Designing a nanobody against a Geoalkalibacter PqqD family protein

The target is an HPr-rel-A system PqqD family protein from Geoalkalibacter: MGKEAVRRWQTTDSLRLRWRCWDNEHIAFNCNSGDIHLLNPIAAEALKSLQRSAFSVDGLVQSISESLNIANDSDLYHNVHQFVLKLARLGLVHPVDDSC

The starting binder is a nanobody: DVQLVESGGGLVQPGGSLRLSCAASGRTISDYIMGWFRQAPGKAREFVVAITPRGLTFDAVSLEGRFTISRDNAKNTVYLQINSLRPEDTAVYYCASERVKRGGFYRLGLKAEYWGQGTLVTVSS

Predicted complex (target, then binder):
């Protein structure tokens, strides 16, 4: 298995989020950009996890499955994978690069 | 297609209060995250406060709780109550919206889907 097959993702070091949660709605305010994000529980757990450490999509899905007590299945994987790609397009996460 | 029209701006003295309105048309705003932004002369547009479809609110910490958003879905309108006005609150205030459906991930920011034309608030003695 090559390292591209287990690519890991993490939030940028400068990302500062302020969180508010009520009744399964999650708001994350990006202190750097001024953007307000509305997230469901899966997305909020994913983003919080990526702030704590780097994860592959597989690892992130497993962590979310355990944290939220939901099935680790292909639907969860697809949902999480698409969310990570969306975060990357917004500049909120980046792949962990072996080269300096 | 959503159109947003702000109103209620004007000249006020420091320490005063204002209530701004944002009337929406074209679609109901019940499925939208709604927010207020402002732009002071010579400065970048900045976030003030937002409200989710279910009524969860978030405000910028620097505003010290002086700014309160509310929504009236029956009137298709969002309000901004501004208290304890200061000269640095002088700005054009803009209403913005982004459509959400329950679940997922959505963003309200400077590239928001819909914007009003703004209403000017001037705070001077």
């Amino acid at each position: 298995m090559g390292k591209e097959a287990v690519r890991r993702w993490q939030t940028t070091d400068s990302l500062r989020l302020r969180w508010r949660c009520w009744d399964n709605e999650h708001i994350a305010f990006n202190c750097n950009s001024g953007d307000i994000h509305l997230l469901n529980p899966i997305a909020a757990e994913a983003l919080k996890s990526l702030q704590r450490s780097a994860f592959s999509v597989d690892g992130l899905v497993q962590s979310i499955s355990e944290s939220l007590n939901i099935a680790n299945d292909s639907d969860l994987y697809h949902n999480v994978h698409q969310f990570v790609l969306k975060l990357a397009r917004l500049g909120l996460v980046h792949p962990v690069d072996d080269s300096c | 297609d959503v159109q947003l029209v702000e109103s209620g701006g004007g000249l006020v003295q420091p320490g005063g209060s204002l209530r701004l309105s944002c009337a929406a048309s074209g679609r109901t705003i019940s499925d939208y995250i709604m927010g207020w932004f402002r732009q002071a002369p010579g400065k970048a547009r900045e976030f003030v406060v937002a409200i989710t479809p279910r009524g969860l609110t978030f405000d910028a910490v620097s505003l010290e709780g002086r700014f309160t958003i509310s929504r009236d879905n029956a009137k298709n309108t969002v309000y901004l109550q501004i208290n304890s006005l200061r000269p640095e609150d002088t700005a054009v205030y803009y209403c913005a919206s982004e459509r959400v459906k329950r679940g997922g991930f959505y963003r309200l920011g400077l590239k928001a889907e819909y914007w009003g034309q703004g209403t000017l608030v001037t705070v001077s003695s």

Residues are numbered sequentially along each chain, not by an antibody scheme. All structures and outcomes here come from computation, not from experiment.

The binder's CDR2 loop lies across target strands, meeting hydrophobic Trp22, Ile27, Phe29 and Ile36 and charged Arg20 and Glu25. Its CDR3 loop makes backbone hydrogen bonds with target Ile36, Leu38 and Asn40, and reaches the helical residues Phe83, Lys86 and Leu90. Each variant is made from the template, the best design so far.

1. Problem: After Phe58 to Asp in CDR2, does the binder bind more or less avidly? Solution: Far less avidly, the prediction says. Phe58 rests against target Arg18, Ile27, Phe29 and Ile36, whereas the variant cannot be placed reliably. A small, charged side chain probably suits this largely hydrophobic patch poorly.

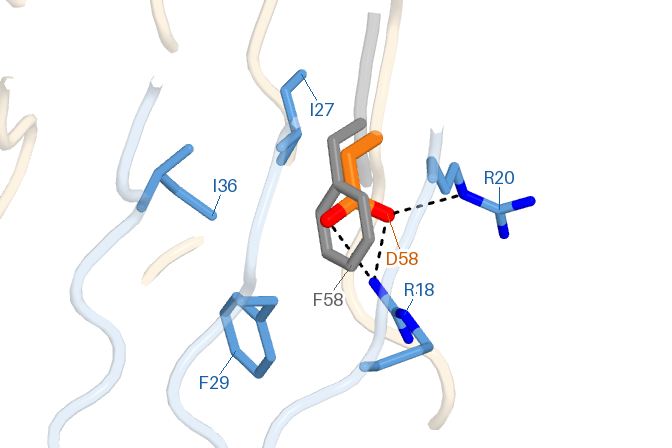
Phe58 to Asp, with the old side chain gray, the new one orange, and target Arg18, Arg20, Ile27, Phe29 and Ile36 blue. These views use one predicted model apiece and draw its polar contacts as dashes; the text follows the consensus of the predictions, so the two can differ.

2. Problem: Does Gly109 to Lys in CDR3 bring about stronger binding than the template's? Solution: No, predicted binding weakens. Lysine leans on target Asp35, which glycine only grazes, but binder Arg54, Thr57 and Phe105 lose contacts with target Glu25, Arg20 and Leu87, respectively. Accommodating the long side chain may disturb both loops.

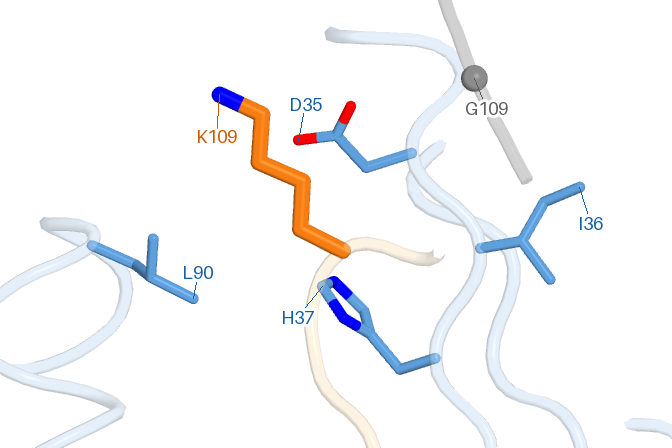
Gly109 to Lys near target Asp35, Ile36 and His37, with the old binder laid onto the new pose.

3. Problem: Does Leu108 to Asn in CDR3 strengthen binding? Solution: No, modelled binding gets much weaker. Leu108 shares a backbone hydrogen bond with target Ile36, and with asparagine no dependable pose emerges. Asparagine could make the same bond, so that contact does not explain the loss.

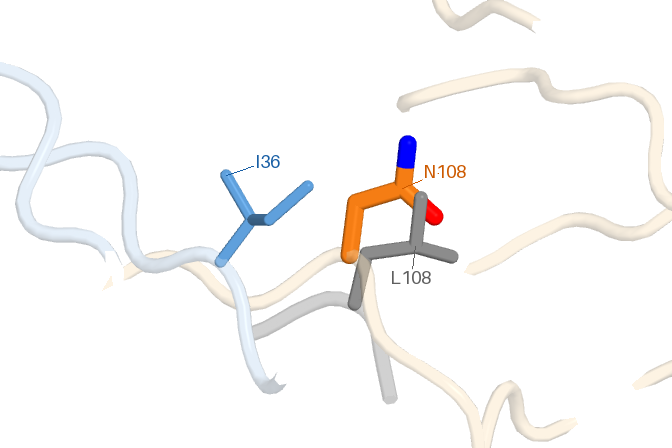
Leu108 to Asn beside target Ile36.

4. Problem: How is binding affected by Thr52 to Asn in CDR2? Solution: Very negatively, as computed. Thr52 hydrogen-bonds to target Glu25 and touches Ile27, while the variant's placement is uncertain. Threonine's hydroxyl and methyl groups may serve these unlike neighbours better than an amide can.

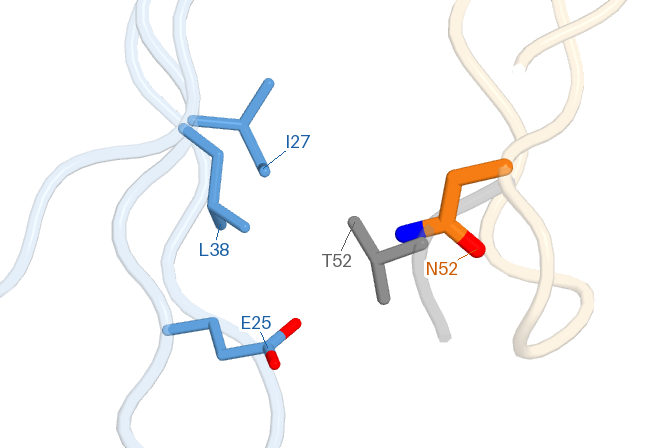
Thr52 to Asn among target Glu25, Ile27 and Leu38.

5. Problem: Is complex formation favoured or disfavoured by Leu56 to Phe in CDR2? Solution: Disfavoured, in the prediction. Leucine nestles among target Arg20, Trp22, Glu25 and Ile27. Phenylalanine keeps only Trp22, and binder Thr57 loses a hydrogen bond to target Arg20. The rigid ring seems to fit less well.

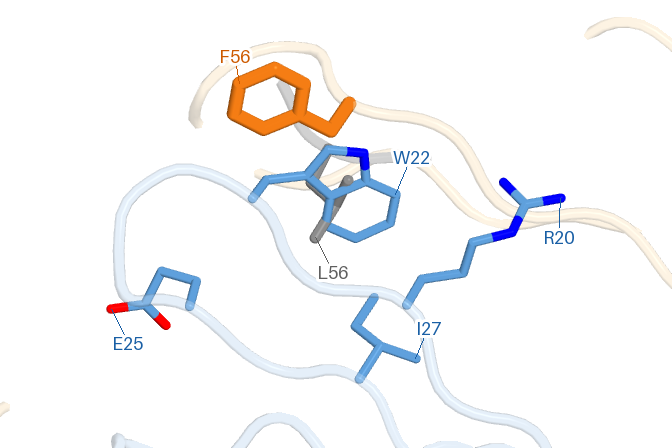
Leu56 to Phe with target Arg20, Trp22, Glu25 and Ile27.

6. Problem: Is the Phe105 to Leu variant, in CDR3, worse at binding than the template? Solution: No, it is predicted to be better, and becomes the template. Leucine keeps target Leu39, Phe83, Lys86, Leu87 and Leu90, gives up His37, and adds a backbone hydrogen bond to Lys86. The smaller hydrophobic group may seat the loop better, although binder Thr57 loses its side-chain bond to target Arg20.

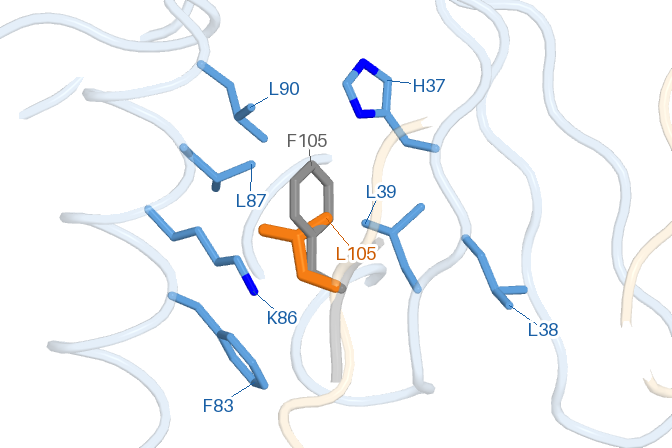
Phe105 to Leu with target His37, Leu39, Phe83, Lys86, Leu87 and Leu90.

7. Problem: After Ala112 to Ser in CDR3, does the binder bind more or less avidly? Solution: More avidly, by prediction, and the substitution is carried forward. Neither residue touches the target consistently, so the contacts leave this gain unexplained.

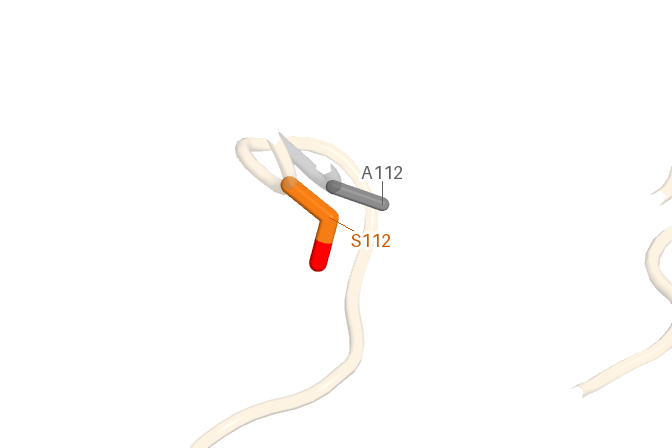
Ala112 to Ser, with no target residue close enough to draw.

8. Problem: Does Arg107 to Leu in CDR3 bring about stronger binding than the template's? Solution: No, computed binding weakens sharply. Arginine lies against target Asp35, His37 and Leu90, but leucine reaches only His37. Binder Gly104 also loses its backbone bond with target Asn40, and binder Leu105 its contact with Leu87. Arginine's length and charge may help position the loop.

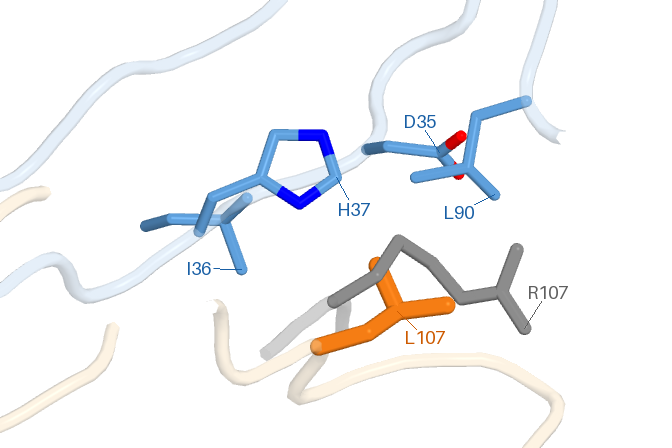
Arg107 to Leu near target Asp35, His37 and Leu90.

9. Problem: Does Ala50 to Ile in CDR2 strengthen binding? Solution: No, predicted binding gets far weaker. Alanine just brushes target Ile36, while isoleucine presses on Ile27 and Ile36. Gains elsewhere include a salt bridge from binder Arg107 to target Asp35. However, binder Phe58 loses Ile36, and CDR3 loses hydrogen bonds to target Asn40 and Lys86. The added bulk apparently displaces more useful contacts.

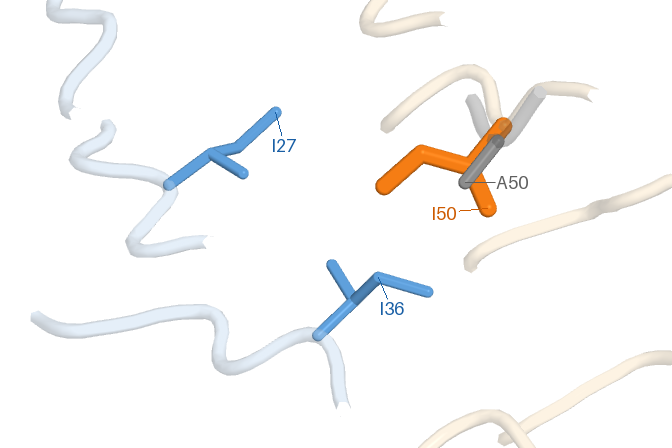
Ala50 to Ile beside target Ile27 and Ile36.

10. Problem: How is binding affected by Leu108 to Gly? Solution: Positively, in the prediction, and this variant becomes the template. The pose shifts, and the backbone at 108 pairs with target Leu38 instead of Ile36. Binder Leu105 leaves target Leu39 and Lys86 and takes over from Gly104 in pairing with the backbone of Asn40. Binder Tyr106 now fills much of Leu105's former site. Glycine's flexibility plausibly lets CDR3 realign along the target strand.

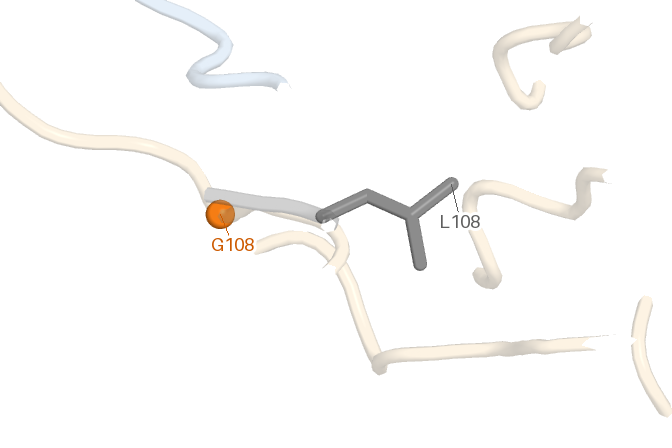
Leu108 to Gly, with the old binder laid onto the new pose and no target residue close enough to draw.

11. Problem: Is complex formation favoured or disfavoured by Arg107 to Asp? Solution: Strongly disfavoured, as modelled. Arg107 now lies against target Leu38 and pairs with its backbone, but the variant has no trustworthy pose. Aspartate, short and negative, may support this strand-like pairing poorly.

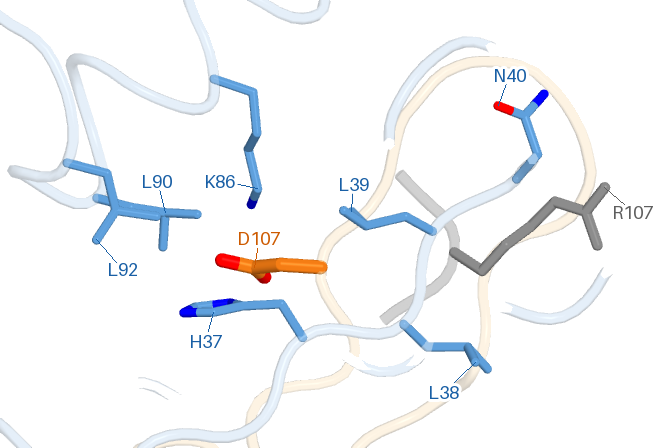
Arg107 to Asp near target His37, Leu38 and Leu39, with the variant laid onto the template's pose.

12. Problem: Is the Phe58 to Gln variant worse at binding than the template? Solution: Yes, it is predicted to be worse. Both residues touch target Arg20, Ile27, Phe29 and Ile36. With the partners unchanged, the likely cause is that a polar amide covers hydrophobic surface less well than a phenyl ring.

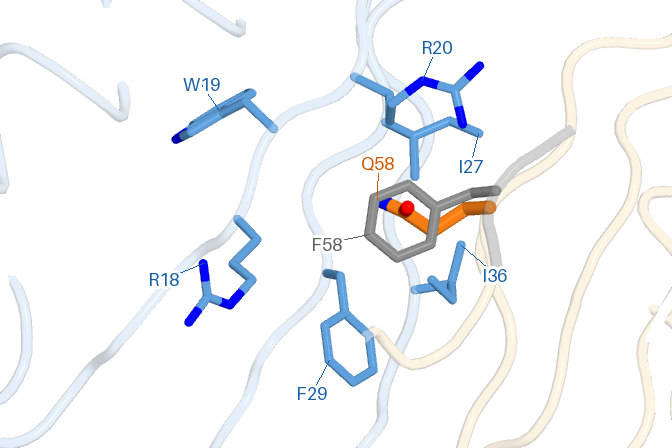
Phe58 to Gln with target Arg20, Ile27, Phe29 and Ile36.

13. Problem: After Tyr106 to Ser in CDR3, does the binder bind more or less avidly? Solution: Much less avidly, as computed. Tyrosine hydrogen-bonds to target His37 and sits against it, Leu39, Phe83, Lys86 and Leu90. Serine yields no reliable placement, presumably because it is too small to span strand and helix.

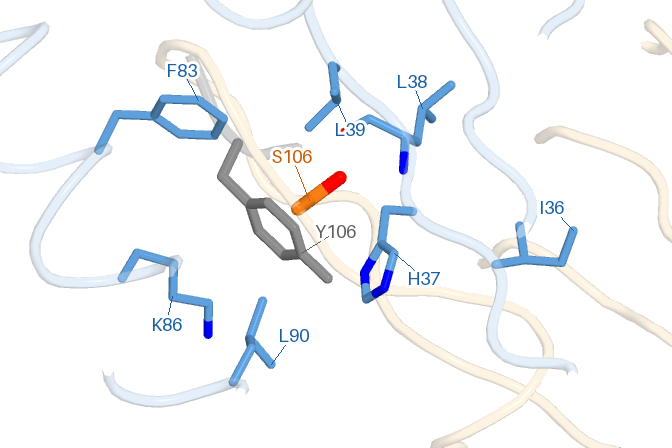
Tyr106 to Ser near target His37, Leu39, Phe83 and Leu90, with the variant laid onto the template's pose.

14. Problem: Does Arg107 to Gly bring about stronger binding than the template's? Solution: No, expected binding weakens greatly. The backbone bond with target Leu38 survives, but neither residue 107 nor binder Thr52 still rests against Leu38. Backbone pairing alone seems insufficient here.

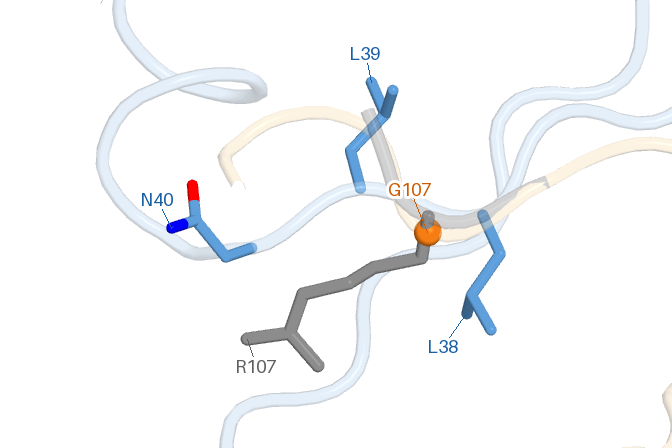
Arg107 to Gly beside target Leu38, Leu39 and Asn40.

15. Problem: Does Phe58 to Trp strengthen binding? Solution: No, modelled binding gets much weaker. Tryptophan keeps target Arg20, Ile27, Phe29 and Ile36, but binder Ser112 loses the hydrogen bond it now makes to the backbone of target Ser33. The larger ring may nudge the binder, though the contacts hardly explain so large a loss.

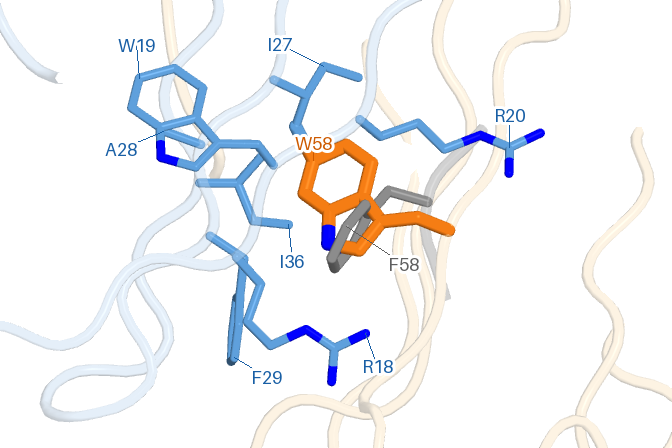
Phe58 to Trp with target Arg20, Ile27, Phe29 and Ile36.

16. Problem: How is binding affected by Thr52 to Tyr? Solution: Very negatively, by prediction. Threonine bonds to target Glu25 and fits against Ile27 and Leu38, whereas tyrosine leaves the pose unresolved. Its ring is probably too large, and the asparagine result suggests that small size alone is not enough.

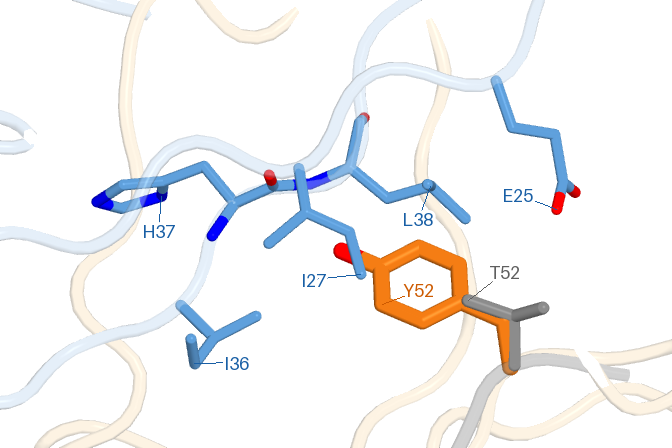
Thr52 to Tyr near target Glu25, Ile27 and Leu38, with the variant laid onto the template's pose.

17. Problem: Is complex formation favoured or disfavoured by Leu105 to Asp? Solution: Heavily disfavoured, as computed. Leucine pairs with the backbone of target Asn40 and contacts Ile42, Ala43, Asn79, Val80 and Phe83. No convincing pose appears with aspartate, whose charge is probably costly to bury in this mostly nonpolar site.

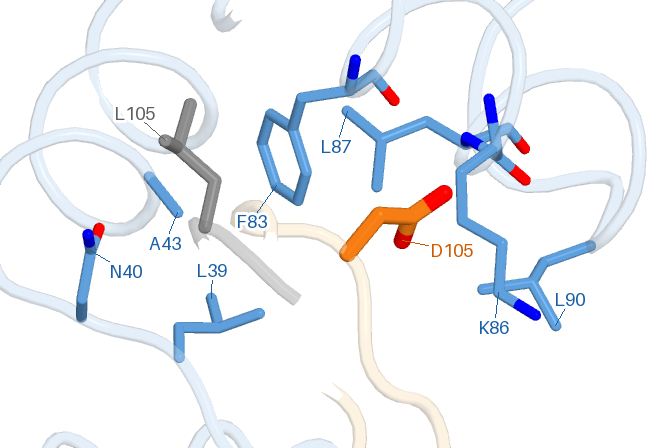
Leu105 to Asp near target Asn40, Ala43 and Phe83, with the variant laid onto the template's pose.

18. Problem: Is the Thr57 to Val variant, in CDR2, worse at binding than the template? Solution: No, it is predicted to be about equivalent, and the template stays. Valine loses the side-chain hydrogen bond to target Arg20 but keeps the backbone one, while binder Thr52 gains contact with target Glu25. The hydroxyl at 57 appears dispensable.

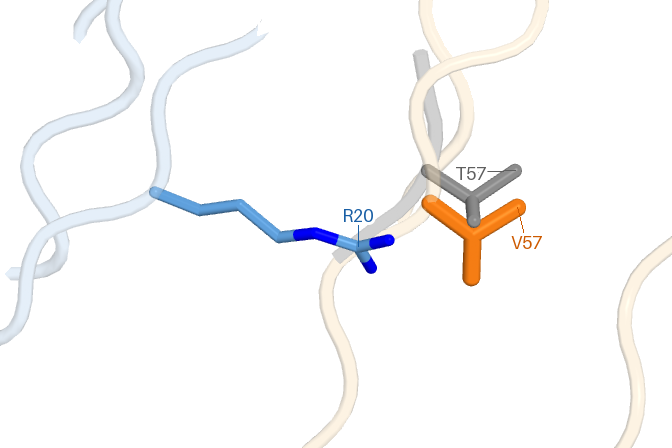
Thr57 to Val beside target Arg20.

The best design combines Phe105 to Leu, Leu108 to Gly and Ala112 to Ser. Its interface is modelled with confidence, and it is predicted to bind far better than the starting design.

Final sequence: DVQLVESGGGLVQPGGSLRLSCAASGRTISDYIMGWFRQAPGKAREFVVAITPRGLTFDAVSLEGRFTISRDNAKNTVYLQINSLRPEDTAVYYCASERVKRGGLYRGGLKSEYWGQGTLVTVSS

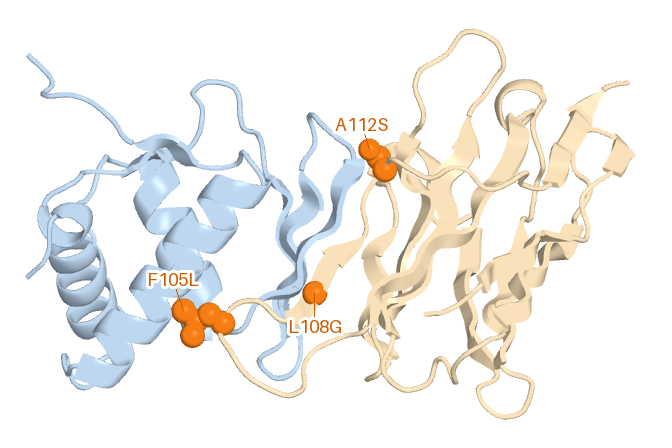
The final complex, with the target pale blue, the binder pale orange, and side chains that differ from the start as orange spheres.

Against this target, the predictions favour a closely fitted hydrophobic cover for the strands. Binder Phe58 and framework Phe47 lie over target Phe29 and Ile36, and binder Leu56 meets target Trp22 and Ile27. Position 52 is best served by compact, hydrogen-bonding threonine and position 50 by small alanine, while 57 accepts threonine or valine. Binder Arg54 adds a salt bridge to target Asp23, though no variant tests it.

In CDR3, they favour hydrophobic Leu105, aromatic Tyr106, long Arg107 and flexible Gly108, in a loop whose backbone pairs with target Ile36, Leu38 and Asn40. Small, polar Ser112 of the binder bonds to target Ser33 and Asp35 in the final pose. The changes to avoid are aspartate at 58, 105 or 107, extra bulk at 50, 52, 56, 58 or 109, amides at 52, 58 or 108, and shortened side chains at 106 or 107.